# Side-chain replacements in a minibinder against TssJ

The target is TssJ, a type VI secretion system lipoprotein from Endozoicomonas.

Target sequence: MMERKKTAFVLIMVVVLLFGCRSKPSPTILTLDISAAYDINRMGSGLPTPLQTRLYELSSKTLFEQADFLDIYLKDGNTLQDSLIKKHQLPVLHPGEHRKQTFQLNSATRYIGVLGEFASYNSAMASAVEAITKGANNSLALVIEENRLRLVSTPSK

Starting binder sequence: MSKKDKEKKKLLKELEKKIEEAKAALQELQENPASSPDFEELMPEAKEFLKFIEEVADDVDDDKSLKELIFQIRQFLRDFEYFLK

Co-folded model of the target and the binder:
Amino acid sequence: MMERKKTAFVLIMVVVLLFGCRSKPSPTILTLDISAAYDINRMGSGLPTPLQTRLYELSSKTLFEQADFLDIYLKDGNTLQDSLIKKHQLPVLHPGEHRKQTFQLNSATRYIGVLGEFASYNSAMASAVEAITKGANNSLALVIEENRLRLVSTPSK
Amino acid sequence: MSKKDKEKKKLLKELEKKIEEAKAALQELQENPASSPDFEELMPEAKEFLKFIEEVADDVDDDKSLKELIFQIRQFLRDFEYFLK
């Protein structure tokens, strides 16, 4: 009686340990290097101004690429629908600022979309999207100059 | 068009006029930085108008002109705070 209970307990413990020791999916990591020129976000011949930016975790890039700027700005959930995994409000970016940020991304995330809230949004290159590799360390550079932003892949270190 | 919708359109028109006045004043400050401190007196009024416009926007979600106005006011307030600090 006592030996059967010990044997059953050991077997239950081994099963629990085997399930608990199964490898977990590798986290998806993003390291984002942000660099803003001194001339960012001017309206016409005006002074450079701070830029508010948003980072979107997306399952698909299509709705983000096709959307109108104001629809994303005001109603991003309605606009991006099921493709929107997570929204990150970034700290405001000052002219000449350099910043590095690290994110643990959702496992469903396949793309990073960035929106810059440029004052001259009608003529700005206000958005960019890049694919990421699930379960890996991803490195992107967000480069902002004048009224343009872009994302480029960088070698991870 | 209902009487309530007509009253909302009138209010939006009045707000657009005040926003255009504020934008013109900002342009003048950018061109003439030594101009008057009237912008500091305008800031609280502009913040109150933004709150009101956002409340109205919930009622008229598909109005592109209203979306543009909300964006312009928010950009104006951010730039104003940045240049006056």
């Amino acid at each position: 009686m006592m030996e059967r209970k010990k044997t059953a307990f050991v077997l239950i413990m081994v099963v629990v340990l085997l399930f608990g020791c199964r490898s977990k999916p590798s986290p998806t990591i993003l390291t984002l290097d942000i660099s803003a020129a001194y001339d960012i976000n001017r309206m016409g011949s005006g002074l450079p101004t701070p830029l508010q930016t948003r980072l979107y975790e997306l399952s698909s890039k299509t709705l983000f690429e096709q959307a109108d700027f104001l629809d994303i700005y005001l109603k991003d959930g309605n606009t991006l629908q099921d493709s929107l995994i997570k929204k990150h409000q970034l700290p405001v970016l000052h002219p000449g600022e350099h910043r590095k940020q690290t994110f643990q991304l959702n496992s469903a995330t396949r793309y990073i979309g960035v929106l810059g809230e440029f004052a001259s949004y009608n003529s700005a290159m206000a958005s960019a999207v890049e694919a990421i590799t699930k379960g890996a360390n991803n490195s992107l550079a967000l480069v902002i100059e004048e009224n343009r932003l872009r994302l480029v892949s960088t070698p991870s270190k | 068009m209902s009487k309530k919708d007509k009253e909302k359109k009138k209010l939006l028109k009045e707000l657009e006029k005040k926003i255009e006045e504020a934008k013109a004043a900002l342009q003048e400050l950018q061109e003439n930085p030594a101009s008057s401190p009237d912008f500091e007196e305008l800031m609280p009024e502009a913040k109150e108008f933004l709150k009101f416009i956002e409340e109205v926007a919930d009622d008229v979600d598909d109005d592109k002109s209203l979306k543009e106005l909300i964006f312009q006011i928010r950009q104006f307030l951010r730039d104003f705070e940045y240049f006056l600090k």

All structures and effects on binding described here are computed predictions, not measurements.

## Helix 3 and the target's aromatic patch

The first mutant combines Glu68Ile, Phe71Val and Arg78Asn in binder helix 3. Phe71 lies against target Phe69, Leu70, Tyr73, Glu117, Phe118, Ala119 and Tyr121. Glu68 touches target Leu70 and hydrogen-bonds to Tyr121, while Arg78 bonds to the target's Pro50 backbone. Predicted binding is severely impaired. The binder cannot be placed reliably, plausibly because valine is too small to cover this largely aromatic patch, though the other replacements may contribute.

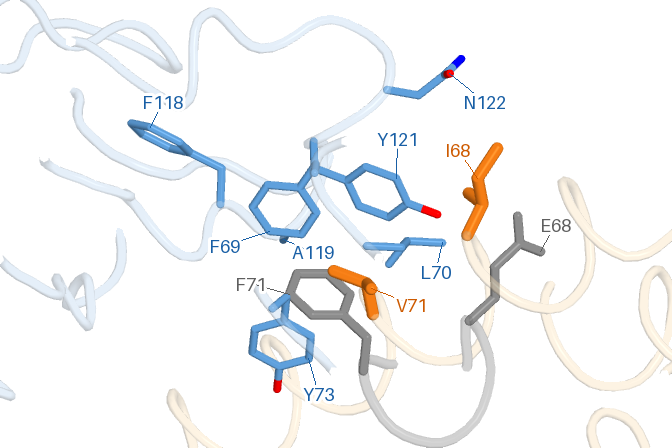
Phe71Val and Glu68Ile near target Leu70, Tyr73 and Tyr121, with old side chains gray, new ones orange and target residues blue. Here and below, any dashes link polar atoms that lie close in one sampled model; the text goes by what most predictions agree on, which may be fewer bonds.

Next come Leu42Ala and Leu50Ile, at helix 2 positions without lasting target contacts, and Arg74Asp, where arginine rests on target Tyr73 and hydrogen-bonds to it. Computationally, this mutant binds more favorably than the start and becomes the parent sequence. Asp74 keeps both interactions, binder Glu7 gains a salt bridge to target Lys75, and Arg78 moves from target Pro50 to Gln52. Removing a positive charge near Arg78 may help it settle, but no replacement is isolated.

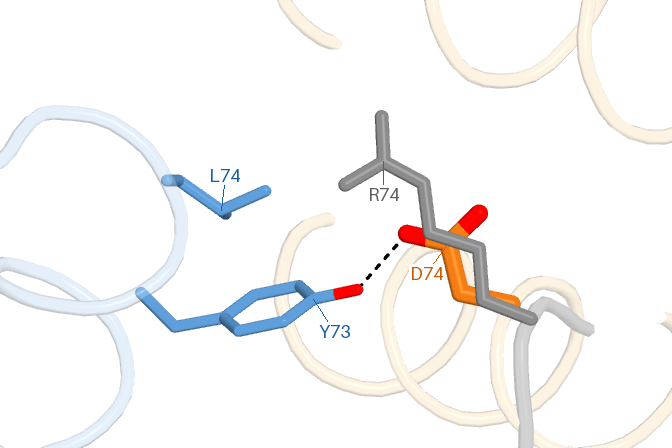
Arg74Asp beside target Tyr73 and Leu74.

## Helix 3 from target Thr49 to Tyr121

Glu68Met, Gln75Tyr and Tyr82Trp alter a stretch of helix 3. Glu68 hydrogen-bonds to target Tyr121, Gln75 grazes target Glu117 and Ala119, and Tyr82 leans on target Pro50 and His94. The prediction: a much worse binder than the parent sequence. Met68 makes only glancing contact and Trp82 misses His94, although Tyr75 hydrogen-bonds to target Asn41 and Thr49. These mixed changes do not explain so large a loss.

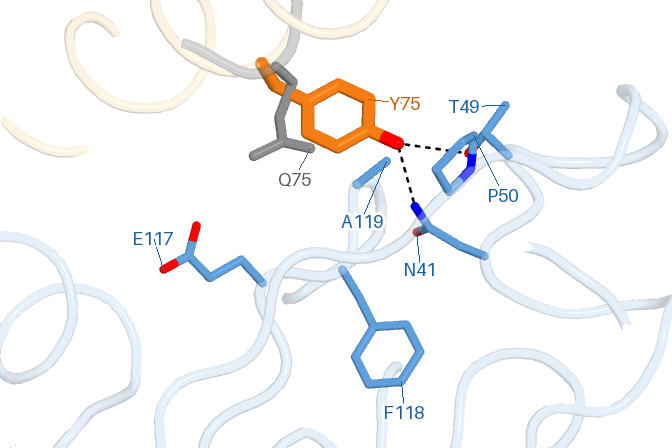
Gln75Tyr among target Asn41, Thr49, Glu117 and Ala119.

Gln75Tyr is now combined with Asp79Val and Glu81Asp. Asp79 only brushes target Thr49, and Glu81 has no regular partner. Predicted binding rises sharply, and all three replacements enter the parent sequence. Tyr75 hydrogen-bonds to Thr49 and lies against it and target Ala119, while Val79 also meets Thr49. Helix 2 engages too, with Asp38, Glu41 and Ala42 reaching target Leu47, Ser45 and Met43, respectively. A larger ring and the removal of a charge probably suit this partly nonpolar target loop.

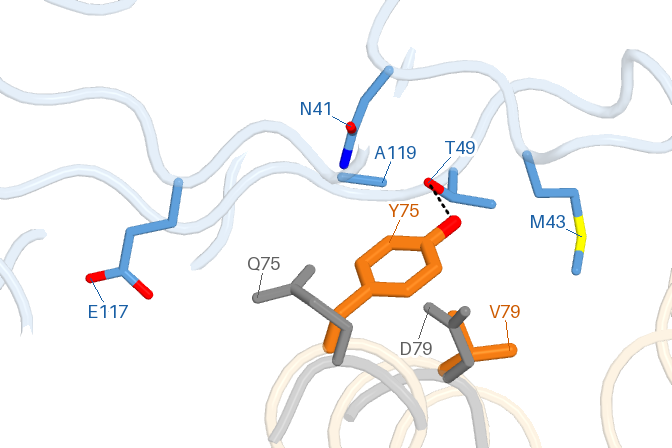
Gln75Tyr and Asp79Val near target Met43, Thr49 and Ala119.

Lys9Val, Lys64Gln and Glu68Met follow. Lys9 in helix 1 has no persistent target contact, Lys64 skims target Leu70, and Glu68 rests on target Tyr121. Carrying these replacements, the modelled complex appears about as stable as with the parent sequence, which is retained. Gln64 hydrogen-bonds to the target's Asp68, and Met68 still meets Tyr121, suggesting that binder position 68 needs no charge.

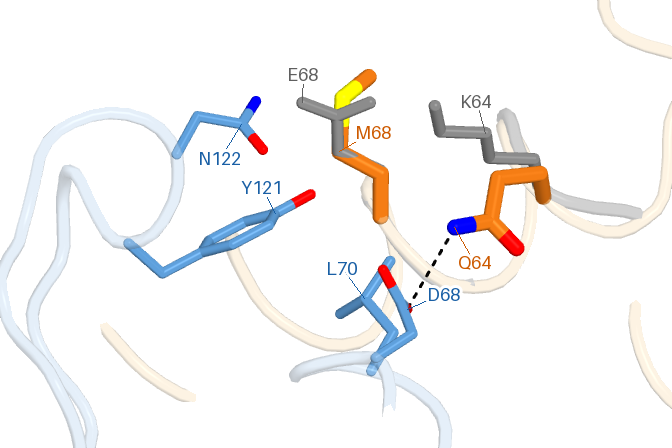
Glu68Met and Lys64Gln near target Asp68, Leu70 and Tyr121.

## Helices 2 and 3 across the site

Ala42Gly, Arg78Lys and Val79Ala each shrink a side chain. Ala42 touches target Met43, Val79 touches target Thr49, and Arg78 lies on target Gln52 while forming a salt bridge with Glu117. The computed outcome is a large loss of binding. Lys78 preserves arginine's contacts, but Gly42 and Ala79 lose theirs, and helix 2 gives up further packing on the target loop. Lost nonpolar surface is a likely cause, and glycine may also loosen the helix.

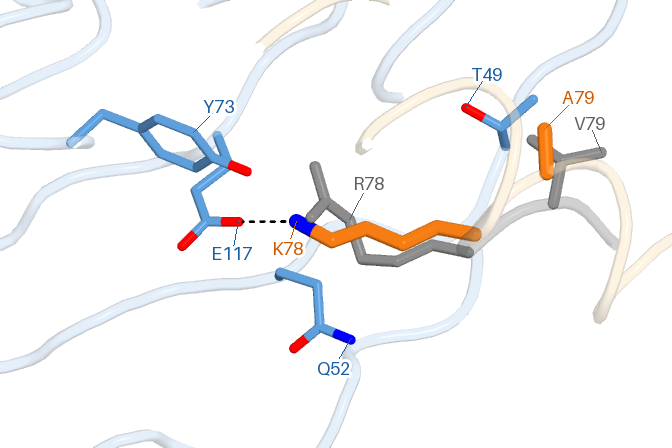
Arg78Lys and Val79Ala with target Thr49, Gln52 and Glu117.

Asp38Met, Phe71Ile and Gln72Asp replace residues that respectively touch target Leu47, cover the aromatic patch and hydrogen-bond to the target's Ala119 backbone. In modelled binding, this mutant is strongly impaired. Met38 keeps Leu47, but Ile71 no longer reaches target Glu117, Phe118 or Ala119, and Asp72 bonds to target Tyr121 instead. Helix 2 also loses target Met43 and Ser45. As with valine, a branched aliphatic side chain seems a poor substitute for the broad ring at 71.

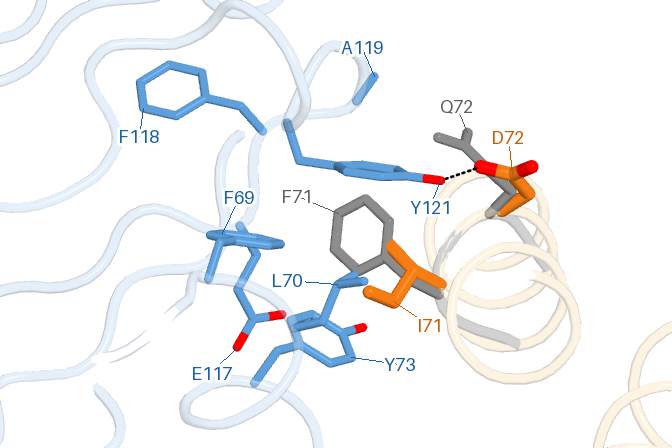
Phe71Ile and Gln72Asp against target Tyr73, Phe118, Ala119 and Tyr121.

Another mutant carries Asp38Asn, Glu68Asp and Phe76Val, at positions touching target Leu47, Tyr121 and Met43, respectively. Computationally, it binds comparably to the parent sequence and is not adopted. Asn38 just grazes Leu47 and Val76 loses Met43, while binder Asp68 and Glu45 gain hydrogen bonds to target Tyr121 and Ser45. The gains and losses may cancel.

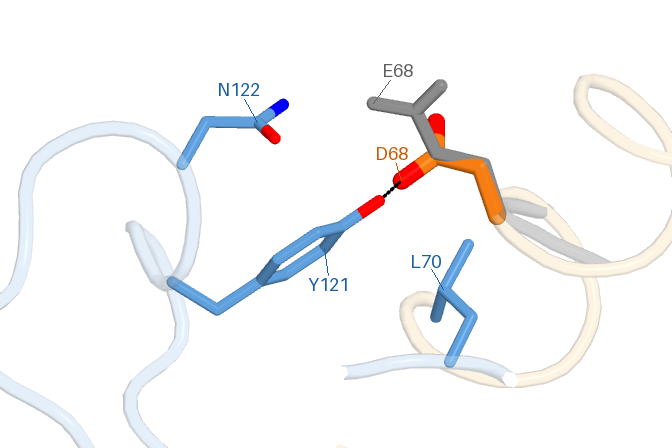
Glu68Asp beside target Leu70, Tyr121 and Asn122.

Ser65Leu now accompanies Glu68Met and Tyr82Trp. Ser65 lacks a target partner, Glu68 touches target Tyr121, and Tyr82 meets target Pro50 and His94. The prediction: a better binder, which becomes the parent sequence. Met68 settles on target Leu70, and Trp82 spreads over target Leu47, Thr49 and Pro50. Leu65 makes no lasting contact, and Val79 loses Thr49. Broader nonpolar packing may explain the gain. Met68, Tyr75 and Trp82 fared badly together earlier, so their value appears to depend on the surrounding sequence, which now differs at 65, 79 and 81.

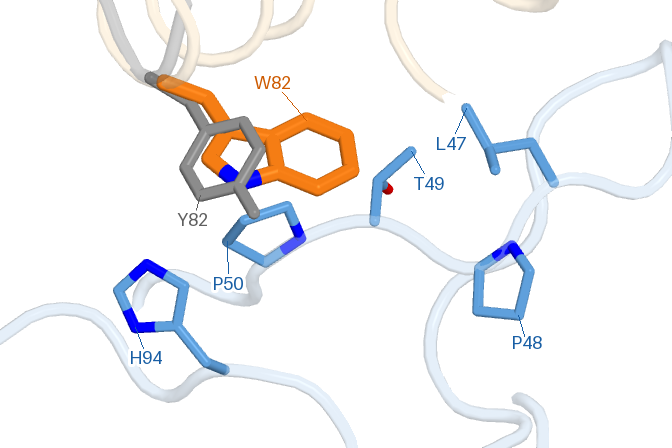
Tyr82Trp near target Leu47, Thr49, Pro50 and His94.

## The target loop from Met43 to Pro50

Pro37Lys, Glu41Asp and Leu77Ile come next. Of the old residues, only Glu41 consistently meets the target, hydrogen-bonding to Ser45 and lying against Ser45 and Leu47. Expected binding drops steeply. None of the new residues holds a target contact, and Trp82 shifts from Leu47 toward target His94. Aspartate keeps the charge but is probably too short to reach the loop, and removing proline may also alter helix 2.

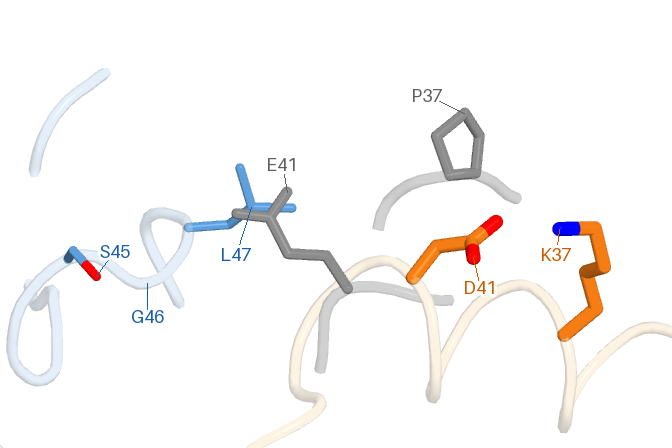
Glu41Asp and Pro37Lys near target Ser45, Gly46 and Leu47.

Asp38Ile, Ala42Met and Trp82Met all face this loop. Asp38 touches target Leu47, Ala42 touches target Met43, and Trp82 covers target Leu47, Thr49 and Pro50. With these replacements, the predicted complex appears far less stable than with the parent sequence. Ile38 retains Leu47, but Met82 keeps only Pro50, Met42 merely brushes Thr49, and binder Glu41 loses target Ser45 and Leu47. Methionine may be too bulky at 42 and too narrow at 82.

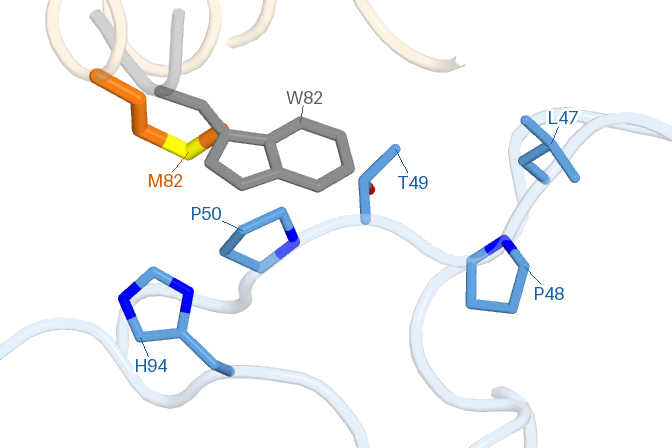
Trp82Met with target Leu47, Thr49 and Pro50.

Glu7Leu, Glu41Gly and Tyr75Val involve all three helices. Glu7 pairs with target Lys75, and Glu41 holds target Ser45 and Leu47. Tyr75 touches target Met43, Thr49 and Ala119, with a hydrogen bond to Thr49. The predicted outcome is a heavy loss of binding. Leu7 cannot form the salt bridge, Gly41 loses contact, and Val75 misses Thr49. Other helix 2 contacts disappear as well, suggesting that positions 41 and 75 help seat the whole loop.

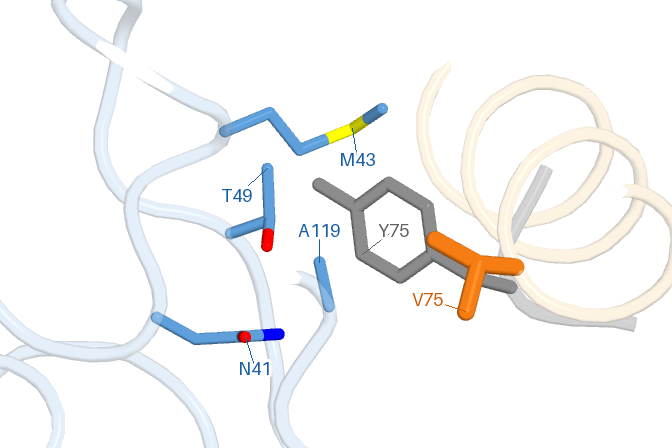
Tyr75Val among target Met43, Thr49 and Ala119.

## Around target Tyr73 and Ala119

Asp38Ile is now tried with Gln72Glu and Asp74Glu. Asp38 rests on target Leu47, Gln72 bonds to the target's Ala119 backbone, and Asp74 bonds to target Tyr73. Binding-wise, the mutant is predicted to be greatly impaired. Glu74 keeps Tyr73, but Ile38 and Glu72 lack stable contacts, and binder Glu41 releases the loop. Glutamine can donate a hydrogen bond to a backbone carbonyl whereas a carboxylate cannot, which may explain why neither acid tried at 72 holds Ala119.

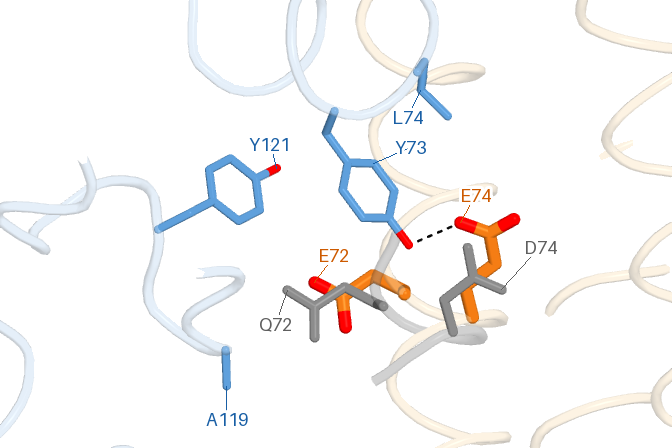
Asp74Glu and Gln72Glu near target Tyr73, Ala119 and Tyr121.

Glu7Tyr, Ala42Ser and Tyr75Met change the binder's partners for target Lys75, Met43 and Thr49, respectively. Computationally, this mutant binds much less favorably than the parent sequence. Tyr7 touches Lys75 without a salt bridge, Ser42 loses Met43, and Met75 retains only target Ala119. Binder Asp38 and Glu41 also lose loop contacts. Methionine lacks tyrosine's ring and hydroxyl, which plausibly contributes.

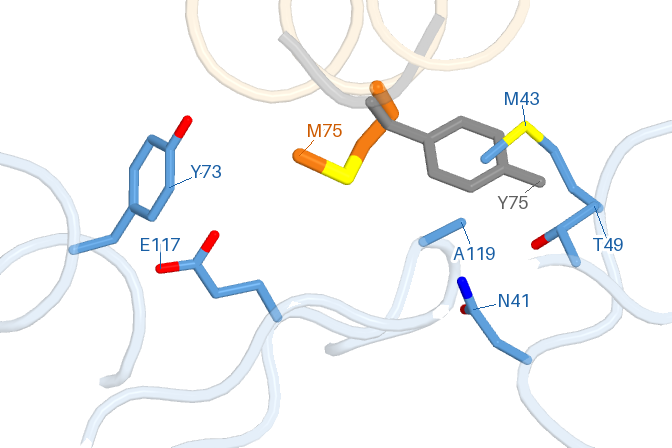
Tyr75Met with target Met43, Thr49 and Ala119.

Glu41Ile, Asp74Arg and Tyr75Phe replace the residues that hydrogen-bond to target Ser45, Tyr73 and Thr49, respectively. The prediction: a far worse binder. No reliable bound arrangement emerges, so contacts cannot explain the result. Isoleucine and phenylalanine lack the polar groups that held the loop, and Arg74 undoes part of an earlier favorable mutant, so any of them could matter.

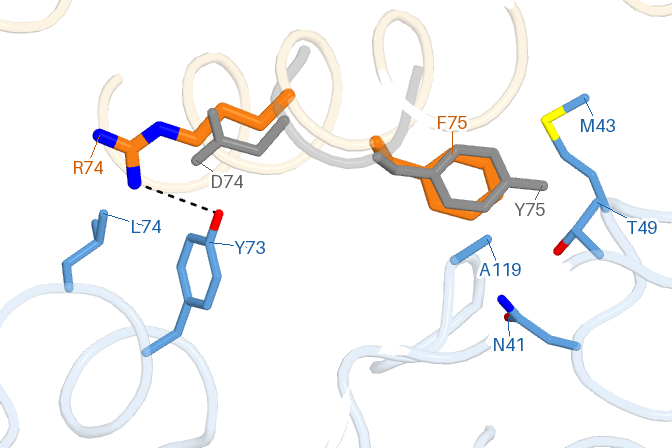
Tyr75Phe and Asp74Arg near target Met43, Thr49 and Tyr73.

## The whole interface

The best design carries Leu42Ala, Leu50Ile, Ser65Leu, Glu68Met, Arg74Asp, Gln75Tyr, Asp79Val, Glu81Asp and Tyr82Trp. It is predicted to bind far better than the start, with a confidently modelled interface.

Final binder sequence: MSKKDKEKKKLLKELEKKIEEAKAALQELQENPASSPDFEEAMPEAKEFIKFIEEVADDVDDDKLLKMLIFQIDYFLRVFDWFLK

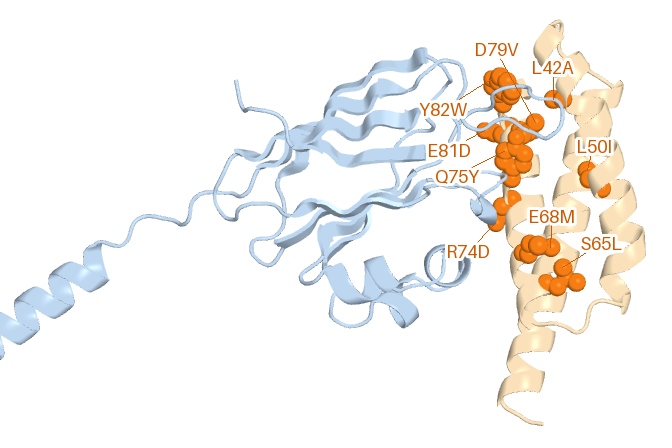
The final complex, with the target pale blue, the binder pale orange and side chains that differ from the start as orange spheres.

Because replacements always come in groups, preferences at single positions are inferences. On helix 3, the predictions favor three aromatic residues: Phe71 on the target's aromatic patch, Tyr75 bonding to target Thr49, and, in this background, Trp82 across target Leu47, Thr49 and Pro50. Around them, they favor a hydrogen-bond donor at 72, aspartate at 74, a positive charge at 78 facing target Glu117, and valine at 79. On helix 2, they favor Asp38, a long polar glutamate at 41 and a small nonpolar alanine at 42, with Glu45 bonding to the target loop's backbone. Glu7 on helix 1 complements target Lys75, while position 68 tolerates acids or methionine.

The predictions disfavor aliphatic residues at 71 or 75, acids at 72, shorter or nonpolar residues at 41, and combinations that strip helix 2 of its contacts with the target loop.